Redesigning a nanobody against a DUF1499 protein

The target is a DUF1499 domain-containing protein from Paludibaculum, possibly just one domain of it: MLCPALLLLAALPAKPAGHCDSNPETAWCQAKTIFICARSGFMREAELERAIIQKPEFAKTGLVITRTQKDADLVLEVRRKPFTSQFTISVIDRRRQLLLGSDRSNSIGGHIEPKLANDFVRMLRANR

The starting binder is a nanobody of 112 residues: EVQLVESGGGLVQAGGSLRLSCVASGITGNLIHMAWYRQPPGNERDWVATITGDIIVYADSVKGRFTVSRDNAKNTLYLQMNSLEPEDTATYYCWDGLRRIWGQGTLVTVSS

Modelled complex:
């Protein structure tokens, strides 16, 4: 499965409230489905998926991973900077094509998939 | 069309056990993404456990005491609750993530 090219608009800063009780209308709080777009020869999508599913912070959200990008509320996109060990993980509101959050990790000292799962969970905790 | 019905709740003394069942009717597939939630009296609904495929994740407050299992032949999700404490008192709800439906809940009361 190829990751579709997304035209990303510059995102406004995420609201720092971090709780859907206070800010229920955000894309973070209304999302029900997520598509993981993480193909790379240097990273295994299935291992990232398993690492995310095992996180209690994800498991409690009720978010469902979908295999169909067009049906997803959120897209979790992973890109590697060419010729480096550096990976960027981004969360995108699919319908509005807005960047909701982003973080970076590198594969030095271990597998990248758990590190990226931690990055994603940190964004969930801050925003959901 | 699709419904979830919880059962097995009741009154139990601290230290006791209960097994909750969530029977899914009107389903034409496996129970792939299911969860248990609970709502203590006067409080918000809390997450208890989630099963996604072969992966089961528990809330810290129930690890080691509660066990989730699934019987796809019977379209039933189970929650075995052992070493019950008064703070486990709540209405327990089954959630189907793929179909986005809740059961009506079953009340568990744990007395000291």
């Amino acid at each position: 499965m190829l990751c579709p090219a997304l035209l990303l608009l510059a995102a406004l800063p995420a609201k720092p409230a971090g709780h859907c009780d206070s800010n229920p209308e955000t894309a973070w709080c209304q999302a029900k489905t997520i598509f993981i777009c993480a193909r790379s020869g240097f990273m295994r999508e299935a291992e990232l998926e398993r690492a995310i599913i095992q996180k209690p912070e994800f498991a409690k959200t009720g978010l469902v991973i979908t295999r169909t990008q067009k049906d997803a509320d959120l897209v979790l996109e992973v890109r590697r900077k060419p010729f480096t060990s550096q990976f960027t993980i981004s969360v995108i509101d699919r319908r509005r094509q807005l960047l909701l959050g982003s973080d970076r990790s590198n594969s030095i000292g271990g597998h990248i998939e758990p590190k990226l799962a931690n990055d994603f969970v940190r964004m969930l905790r801050a925003n959901r | 069309e699709v419904q979830l019905v919880e059962s097995g709740g009741g009154l139990v003394q601290a230290g006791g056990s209960l097994r909750l069942s969530c029977v899914a009717s009107g389903i034409t597939g496996n129970l792939i993404h299911m969860a248990w939630y609970r709502q203590p009296p006067g409080n918000e609904r809390d997450w208890v456990a989630t099963i996604t495929g072969d992966i089961i994740v528990y809330a810290d407050s129930v690890k080691g005491r509660f066990t989730v299992s699934r019987d796809n032949a019977k379209n039933t999700l189970y929650l075995q609750m052992n070493s019950l404490e008064p703070e486990d008192t709540a209405t327990y709800y089954c959630w189907d993530g793929l179909r986005r439906i809740w059961g009506q809940g079953t009340l568990v009361t744990v007395s000291s």

Residues are numbered sequentially along each chain, not by an antibody scheme. Every structure and binding effect described here is a computed prediction, with no measurement behind it.

The site centers on a largely helical stretch of the target, from Arg50 to Lys60, and takes in the loop from Thr61 to Val64, along with Lys32 on another loop. At the start, the binder's CDR2 lies against the helical part, helped by framework residue Trp47. Binder residues Tyr37 and Thr50 hydrogen-bond to the backbone of target Lys60 and Ala59, respectively, while CDR1 and CDR3 meet the loops. Each round changes the baseline, meaning the best design so far, and is judged against it.

Round 1. Thr52Val changes a CDR2 residue that rests against the target's Ile53. The variant outperforms the starting design in silico and becomes the baseline. Valine touches the same isoleucine. It is nearly the same shape as threonine, with a methyl group in place of the hydroxyl, so the likely gain is a better hydrophobic match with no need for extra room.

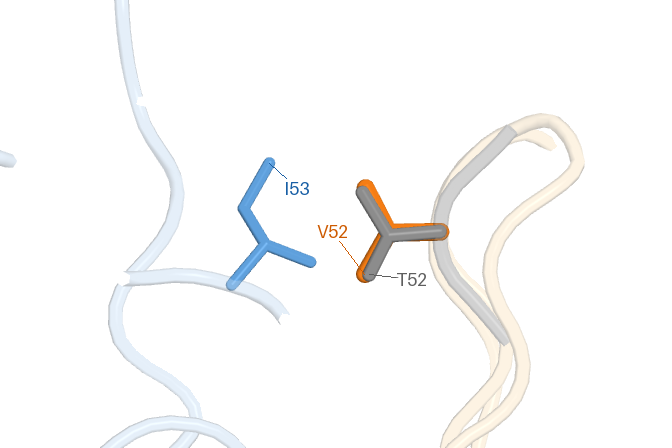
Thr52Val beside target Ile53, with the old side chain in gray, the new one in orange and target residues in blue. These views use one predicted model apiece and draw its polar contacts as dashes; some don't hold up in repeat predictions, and the text doesn't count them.

Round 2. His33Tyr enlarges a CDR1 ring that sits against target Val64. The calculation strongly disfavors it. Tyrosine keeps that contact and adds a hydrogen bond to the backbone of target Leu63, but the binder shifts, and its Tyr37 and Thr50 lose their bonds to the backbone of target Lys60 and Ala59. Accommodating the larger ring probably costs more than the new bond returns.

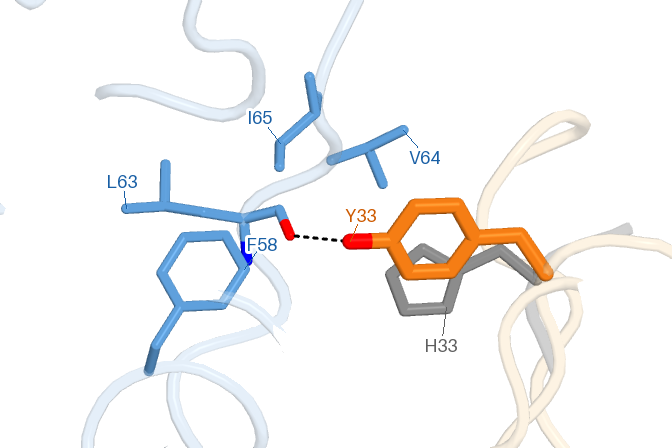
His33Tyr with target Phe58, Leu63, Val64 and Ile65.

Round 3. Ile55Val + Gly97Arg + Arg100Phe spans two binder loops. In CDR2, Ile55 lies on target Arg50, Ile53 and Gln54. In CDR3, Gly97 grazes target Val64 and Arg100 leans on target Lys32. The combination underperforms badly in silico. No reliable binding arrangement emerges, so there are no new contacts to read and no single change to blame.

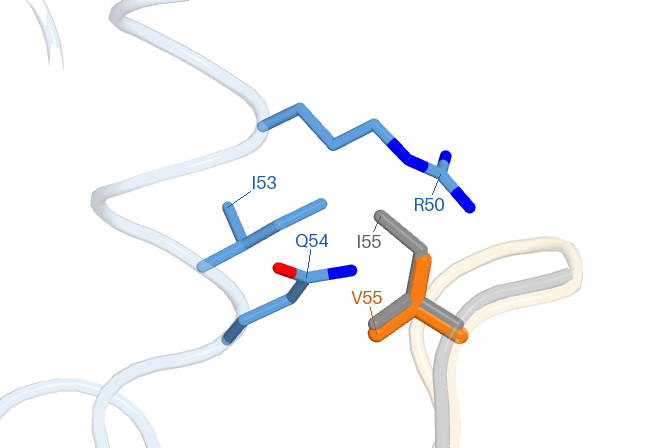
Ile55Val with target Arg50, Ile53 and Gln54.

Round 4. Thr50Val + Val52Ile + Val57Thr makes three conservative changes in CDR2. Thr50 touches target Ala59 and bonds to its backbone, Val52 meets target Ile53, and Val57 rests on target Gln54, Pro56 and Ala59. This set is heavily disfavored by the calculation, which cannot place the binder with confidence. Removing a hydroxyl from a hydrogen-bonding position and adding one to a nonpolar contact could both hurt, though their effects are not separated here.

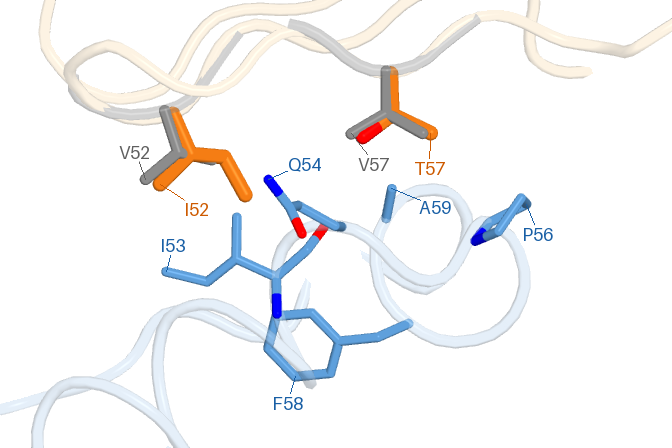
Val57Thr and Val52Ile overlaid on the earlier pose, with target Ile53, Gln54, Pro56, Phe58 and Ala59.

Round 5. Ile55Phe puts an aromatic ring where the binder's isoleucine meets target Arg50, Ile53 and Gln54. In silico, it underperforms the baseline by a wide margin. Phenylalanine touches the same three residues, so the contacts alone do not explain the drop. A flat, rigid ring may fit this helical surface less well than a branched aliphatic chain.

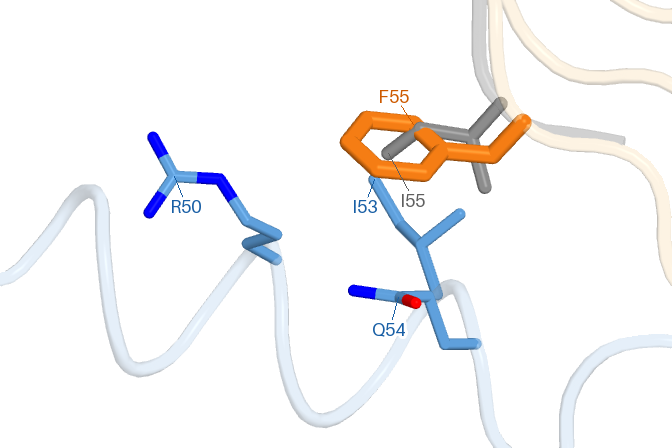
Ile55Phe next to target Arg50, Ile53 and Gln54.

Round 6. Ile55Leu + Val57Ala + Gly97Tyr alters the binder's contact with target Arg50, Ile53 and Gln54, trims the valine on target Gln54, Pro56 and Ala59, and enlarges the glycine near target Val64. The calculation disfavors the result sharply and leaves its placement uncertain. Lost packing in CDR2 and crowding in CDR3 are both plausible causes.

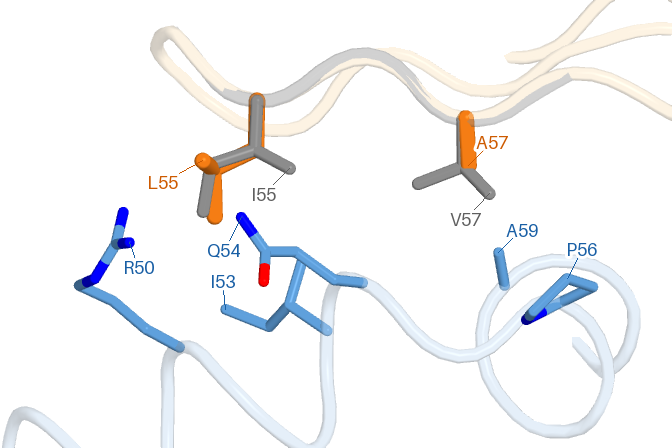
Val57Ala and Ile55Leu superimposed on the earlier pose, with target Arg50, Ile53, Gln54, Pro56 and Ala59.

Round 7. Val57Tyr + Leu98Val + Arg100Lys replaces the valine over target Gln54, Pro56 and Ala59, a CDR3 leucine that just brushes target Val64, and the arginine against target Lys32. Together they underperform severely in silico, and no dependable complex is predicted. Tyrosine is the biggest jump in size and might crowd the helix, but either CDR3 change could also contribute.

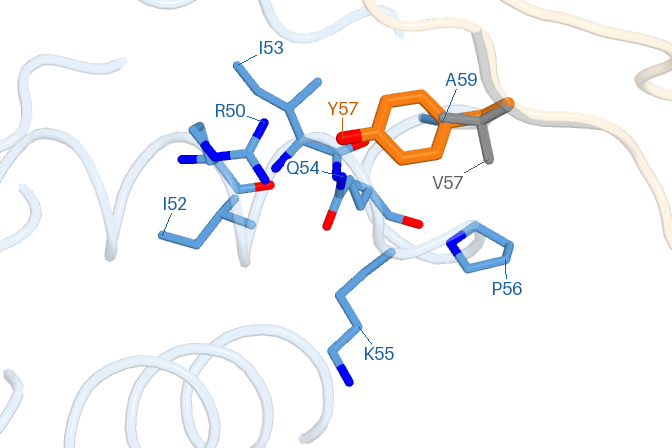
Val57Tyr laid onto the earlier pose, with target Arg50, Ile52, Ile53, Gln54, Lys55, Pro56 and Ala59.

Round 8. His33Glu + Trp95Ser + Arg100Glu changes the binder residues that lie on target Val64, Gly62 and Lys32, respectively. The trio is strongly disfavored by the calculation, and how it would dock is unclear. A glutamate could in principle pair with the target's lysine, but serine gives up the broad surface that tryptophan lays over the glycine. The individual effects remain unknown.

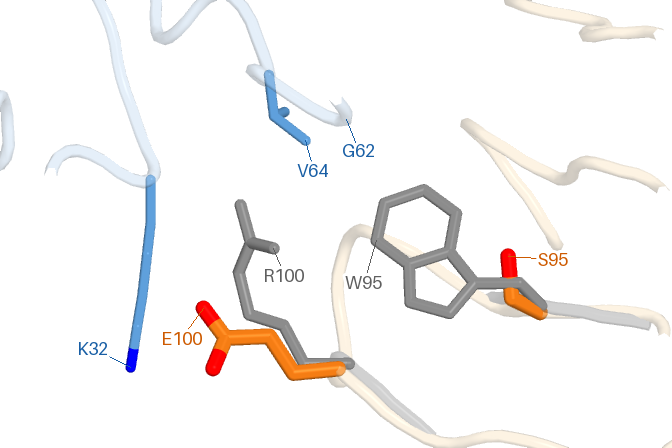
Arg100Glu and Trp95Ser overlaid on the earlier pose, with target Lys32, Gly62 and Val64.

Round 9. Ile32Glu puts a charge in CDR1, at a position with no consistent contact with the target. The calculation favors it, and Glu32 joins Val52 in the baseline. The glutamate makes no lasting contact either, so the interface offers no direct explanation. An effect on the shape or solvent exposure of the binder's own loop is possible.

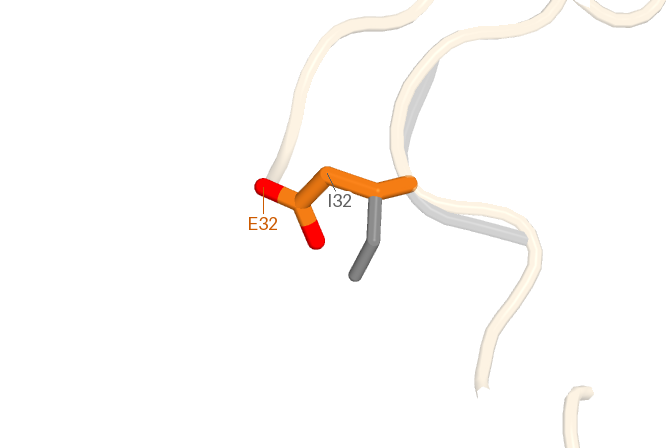
Ile32Glu with the old binder laid onto the new pose and no target residue near enough to draw.

Round 10. His33Asn + Ile56Thr + Gly97Arg touches all three CDRs. His33 rests on target Val64, Ile56 has no regular partner on the target, and Gly97 only skims target Val64. This variant outperforms the baseline in silico, and all three changes are carried forward. The binder settles into a shifted position, where Arg97 hydrogen-bonds to the backbone of target Thr61 and Leu63, and Arg100 gains a bond to the backbone of target Gly62. Asn33 only grazes the target's valine, and Thr56 still has no steady contact. Arginine's long reach and multiple hydrogen-bond donors suit exposed backbone carbonyls, although this round cannot divide the credit. Gly97Arg was also part of round 3, a reminder that a combination's result need not apply to each member.

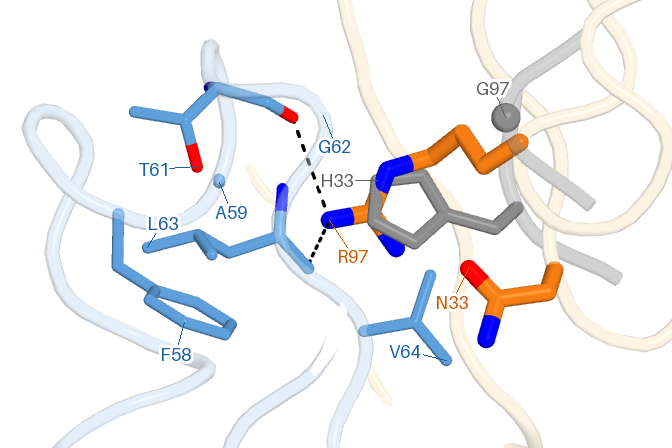
Gly97Arg and His33Asn with target Phe58, Ala59, Thr61, Gly62, Leu63 and Val64.

Round 11. Val57Arg brings a long, charged side chain to the binder position that covers target Gln54, Pro56 and Ala59. It underperforms drastically in silico, with no trustworthy docking arrangement. Because the change comes alone, the loss can be assigned to position 57. The proline and alanine offer a small nonpolar patch that probably suits compact valine much better than a bulky cation.

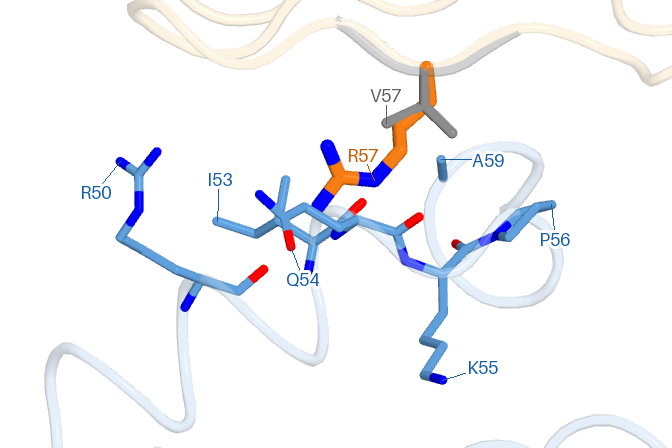
Val57Arg superimposed on the earlier pose, with target Arg50, Ile53, Gln54, Lys55, Pro56 and Ala59.

Round 12. Arg100Asp reverses a charge in CDR3. The arginine now bonds to the backbone of target Lys32 and Gly62 and lies against that lysine, bringing two positive charges close together. The reversal is disfavored by the calculation. Aspartate makes only slight contact with the lysine, forms no salt bridge and loses both hydrogen bonds. Reaching the target's backbone appears to matter more than relieving the repulsion.

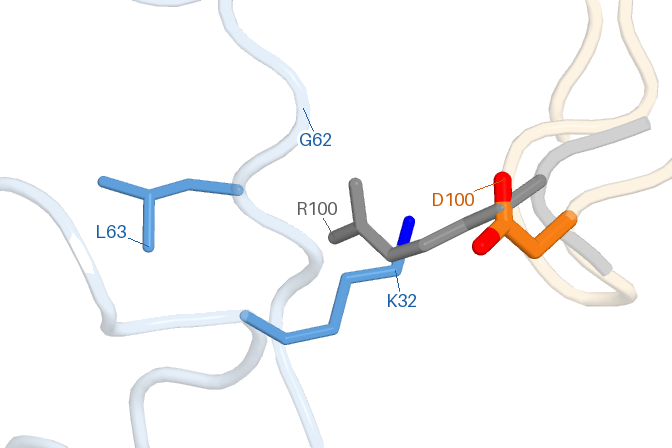
Arg100Asp with target Lys32, Gly62 and Leu63.

Round 13. Arg100Ala cuts the same binder side chain, with its bonds to the backbone of target Lys32 and Gly62, down to a methyl group. The variant greatly underperforms in silico. Alanine keeps no stable contact with the target. The repulsion is gone, but so are the packing and hydrogen bonds, which suggests that arginine is a net asset here.

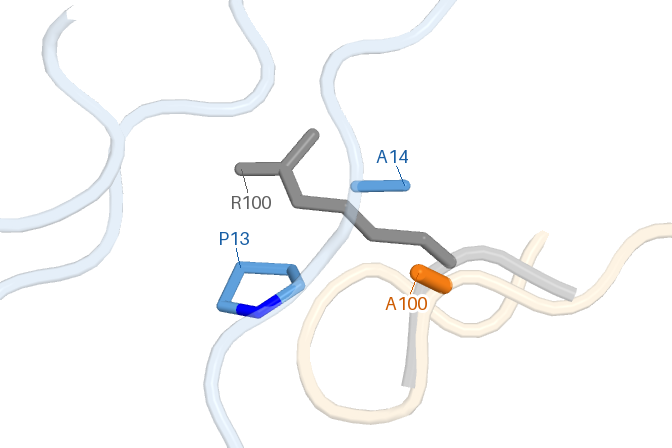
Arg100Ala with the old binder laid onto the new pose, showing target Pro13 and Ala14.

Round 14. Val52Met + Val57Phe + Leu98Ile enlarges the valine on target Ile53 and the valine on target Gln54, Pro56 and Ala59, and reshapes the leucine at the edge of target Val64. The calculation heavily disfavors this design and finds no convincing way to seat it. Extra bulk in CDR2 may hold the binder away from the helix, but none of the three changes is isolated.

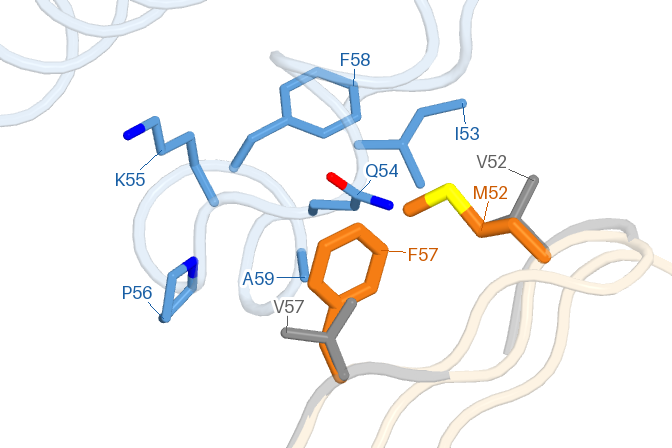
Val57Phe and Val52Met overlaid on the earlier pose, with target Ile53, Gln54, Lys55, Pro56, Phe58 and Ala59.

Round 15. Arg100Thr places a short, neutral, polar residue where the binder's arginine spans target Lys32 and Gly62. In silico, it underperforms the baseline. Threonine hardly reaches the lysine and keeps neither backbone bond, and a contact gained between binder Ile55 and target Gln54 does not compensate. Like aspartate and alanine, it seems too short to do the arginine's job.

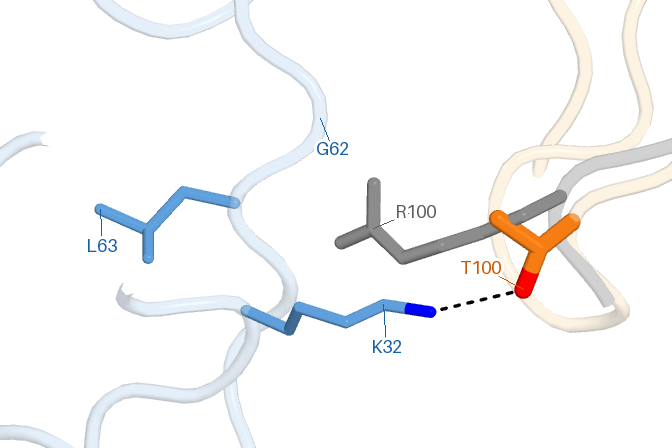
Arg100Thr near target Lys32, Gly62 and Leu63.

Round 16. Arg97Trp swaps the CDR3 arginine that bonds to the backbone of target Thr61 and Leu63 for a large aromatic residue. It is sharply disfavored by the calculation, and the binder's position becomes uncertain. Tryptophan has only one side-chain donor, fixed in a rigid ring, so it probably cannot reproduce both bonds. Size alone does not seem to be what this position needs.

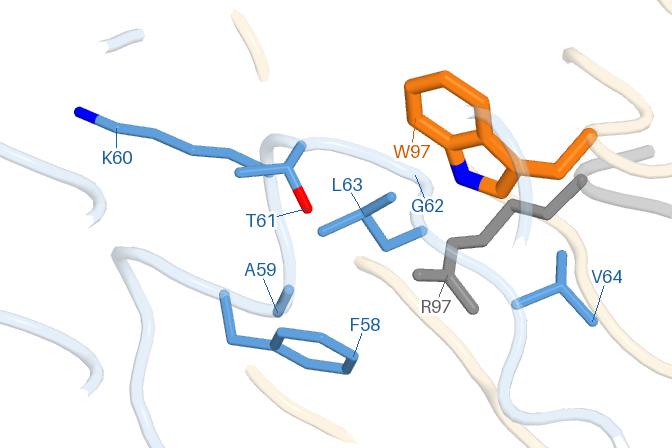
Arg97Trp with target Phe58, Ala59, Lys60, Thr61, Gly62, Leu63 and Val64.

Round 17. Ile55Phe returns on the current baseline, where the isoleucine contacts target Arg50 and Ile53 and the neighboring binder residue, Asp54, forms a salt bridge with that arginine. The change underperforms in silico, though less severely than in round 5. Phenylalanine keeps both contacts and adds target Gln54, but the salt bridge disappears. The ring may disturb the local fit around the target's arginine, in line with a poorer shape match in both backgrounds.

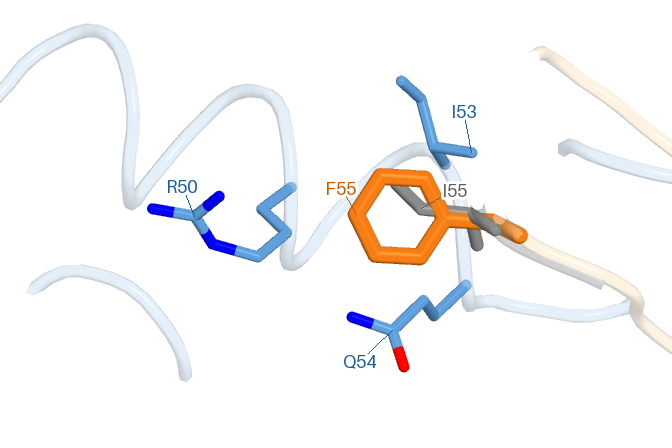
Ile55Phe alongside target Arg50, Ile53 and Gln54.

Round 18. Arg97Gly restores the original glycine in place of the arginine bonded to the backbone of target Thr61 and Leu63, leaving Asn33 and Thr56 as they are. The calculation strongly disfavors the reversion. Glycine merely brushes target Val64, and both bonds are lost. Binder Ile55 picks up target Gln54, but the salt bridge from binder Asp54 to target Arg50 also goes, hinting that Arg97 helps position the whole binder. This isolates Arg97 as important in this background, while the contributions of Asn33 and Thr56 remain unknown.

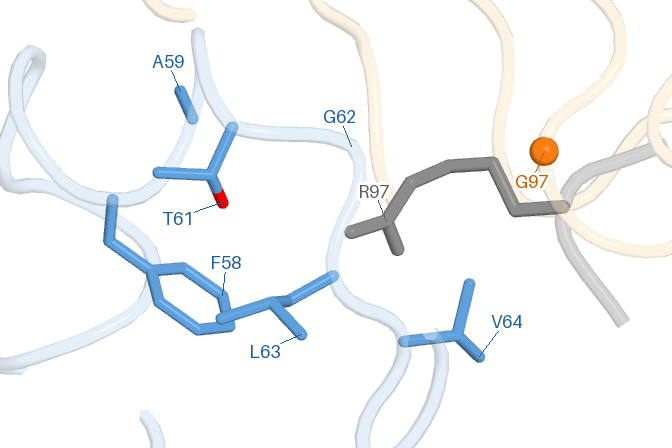
Arg97Gly with target Phe58, Ala59, Thr61, Gly62, Leu63 and Val64.

The best design overall is the one from round 10, carrying Ile32Glu + His33Asn + Thr52Val + Ile56Thr + Gly97Arg. It far outperforms the starting nanobody in silico, and its interface is predicted with confidence.

Its sequence is: EVQLVESGGGLVQAGGSLRLSCVASGITGNLENMAWYRQPPGNERDWVATIVGDITVYADSVKGRFTVSRDNAKNTLYLQMNSLEPEDTATYYCWDRLRRIWGQGTLVTVSS

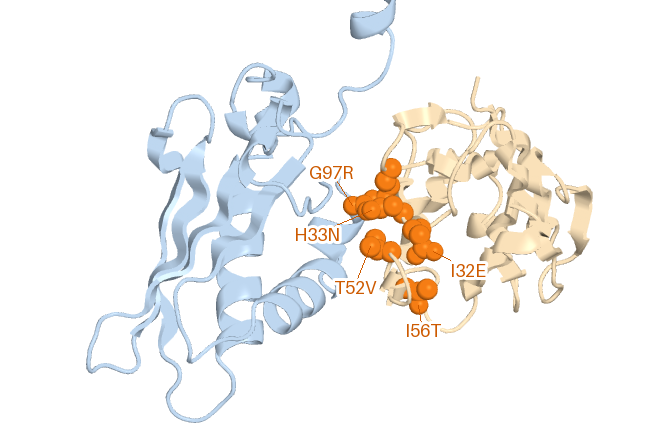
The whole final complex, with the target in pale blue, the binder in pale orange and side chains that differ from the start as orange spheres.

Along the target's helical stretch, the predictions favor compact aliphatic side chains: binder Val52 on target Ile53, binder Ile55 on target Arg50 and Ile53, and binder Val57 on target Gln54, Pro56 and Ala59. Around these, the modelled binder uses Trp47 to cover target Pro56, Ala59 and Lys60, Asp54 to pair with target Arg50, and the hydroxyls of Tyr37 and Thr50 to engage the target's backbone. These supporting residues were never changed alone, so their importance is inferred from the structure, as is that of binder Trp95 on target Gly62.

At the target's loops, the predictions favor long side chains that donate hydrogen bonds to backbone. Binder Arg97 does this at target Thr61 and Leu63, and binder Arg100 at target Lys32 and Gly62, despite the like charge nearby. They also favor glutamate at binder position 32, for reasons the contacts do not reveal. The binder changes to avoid, by these calculations, are tyrosine at 33, phenylalanine at 55, arginine at 57, glycine or tryptophan at 97, and short side chains at 100, even one whose charge complements the target's lysine.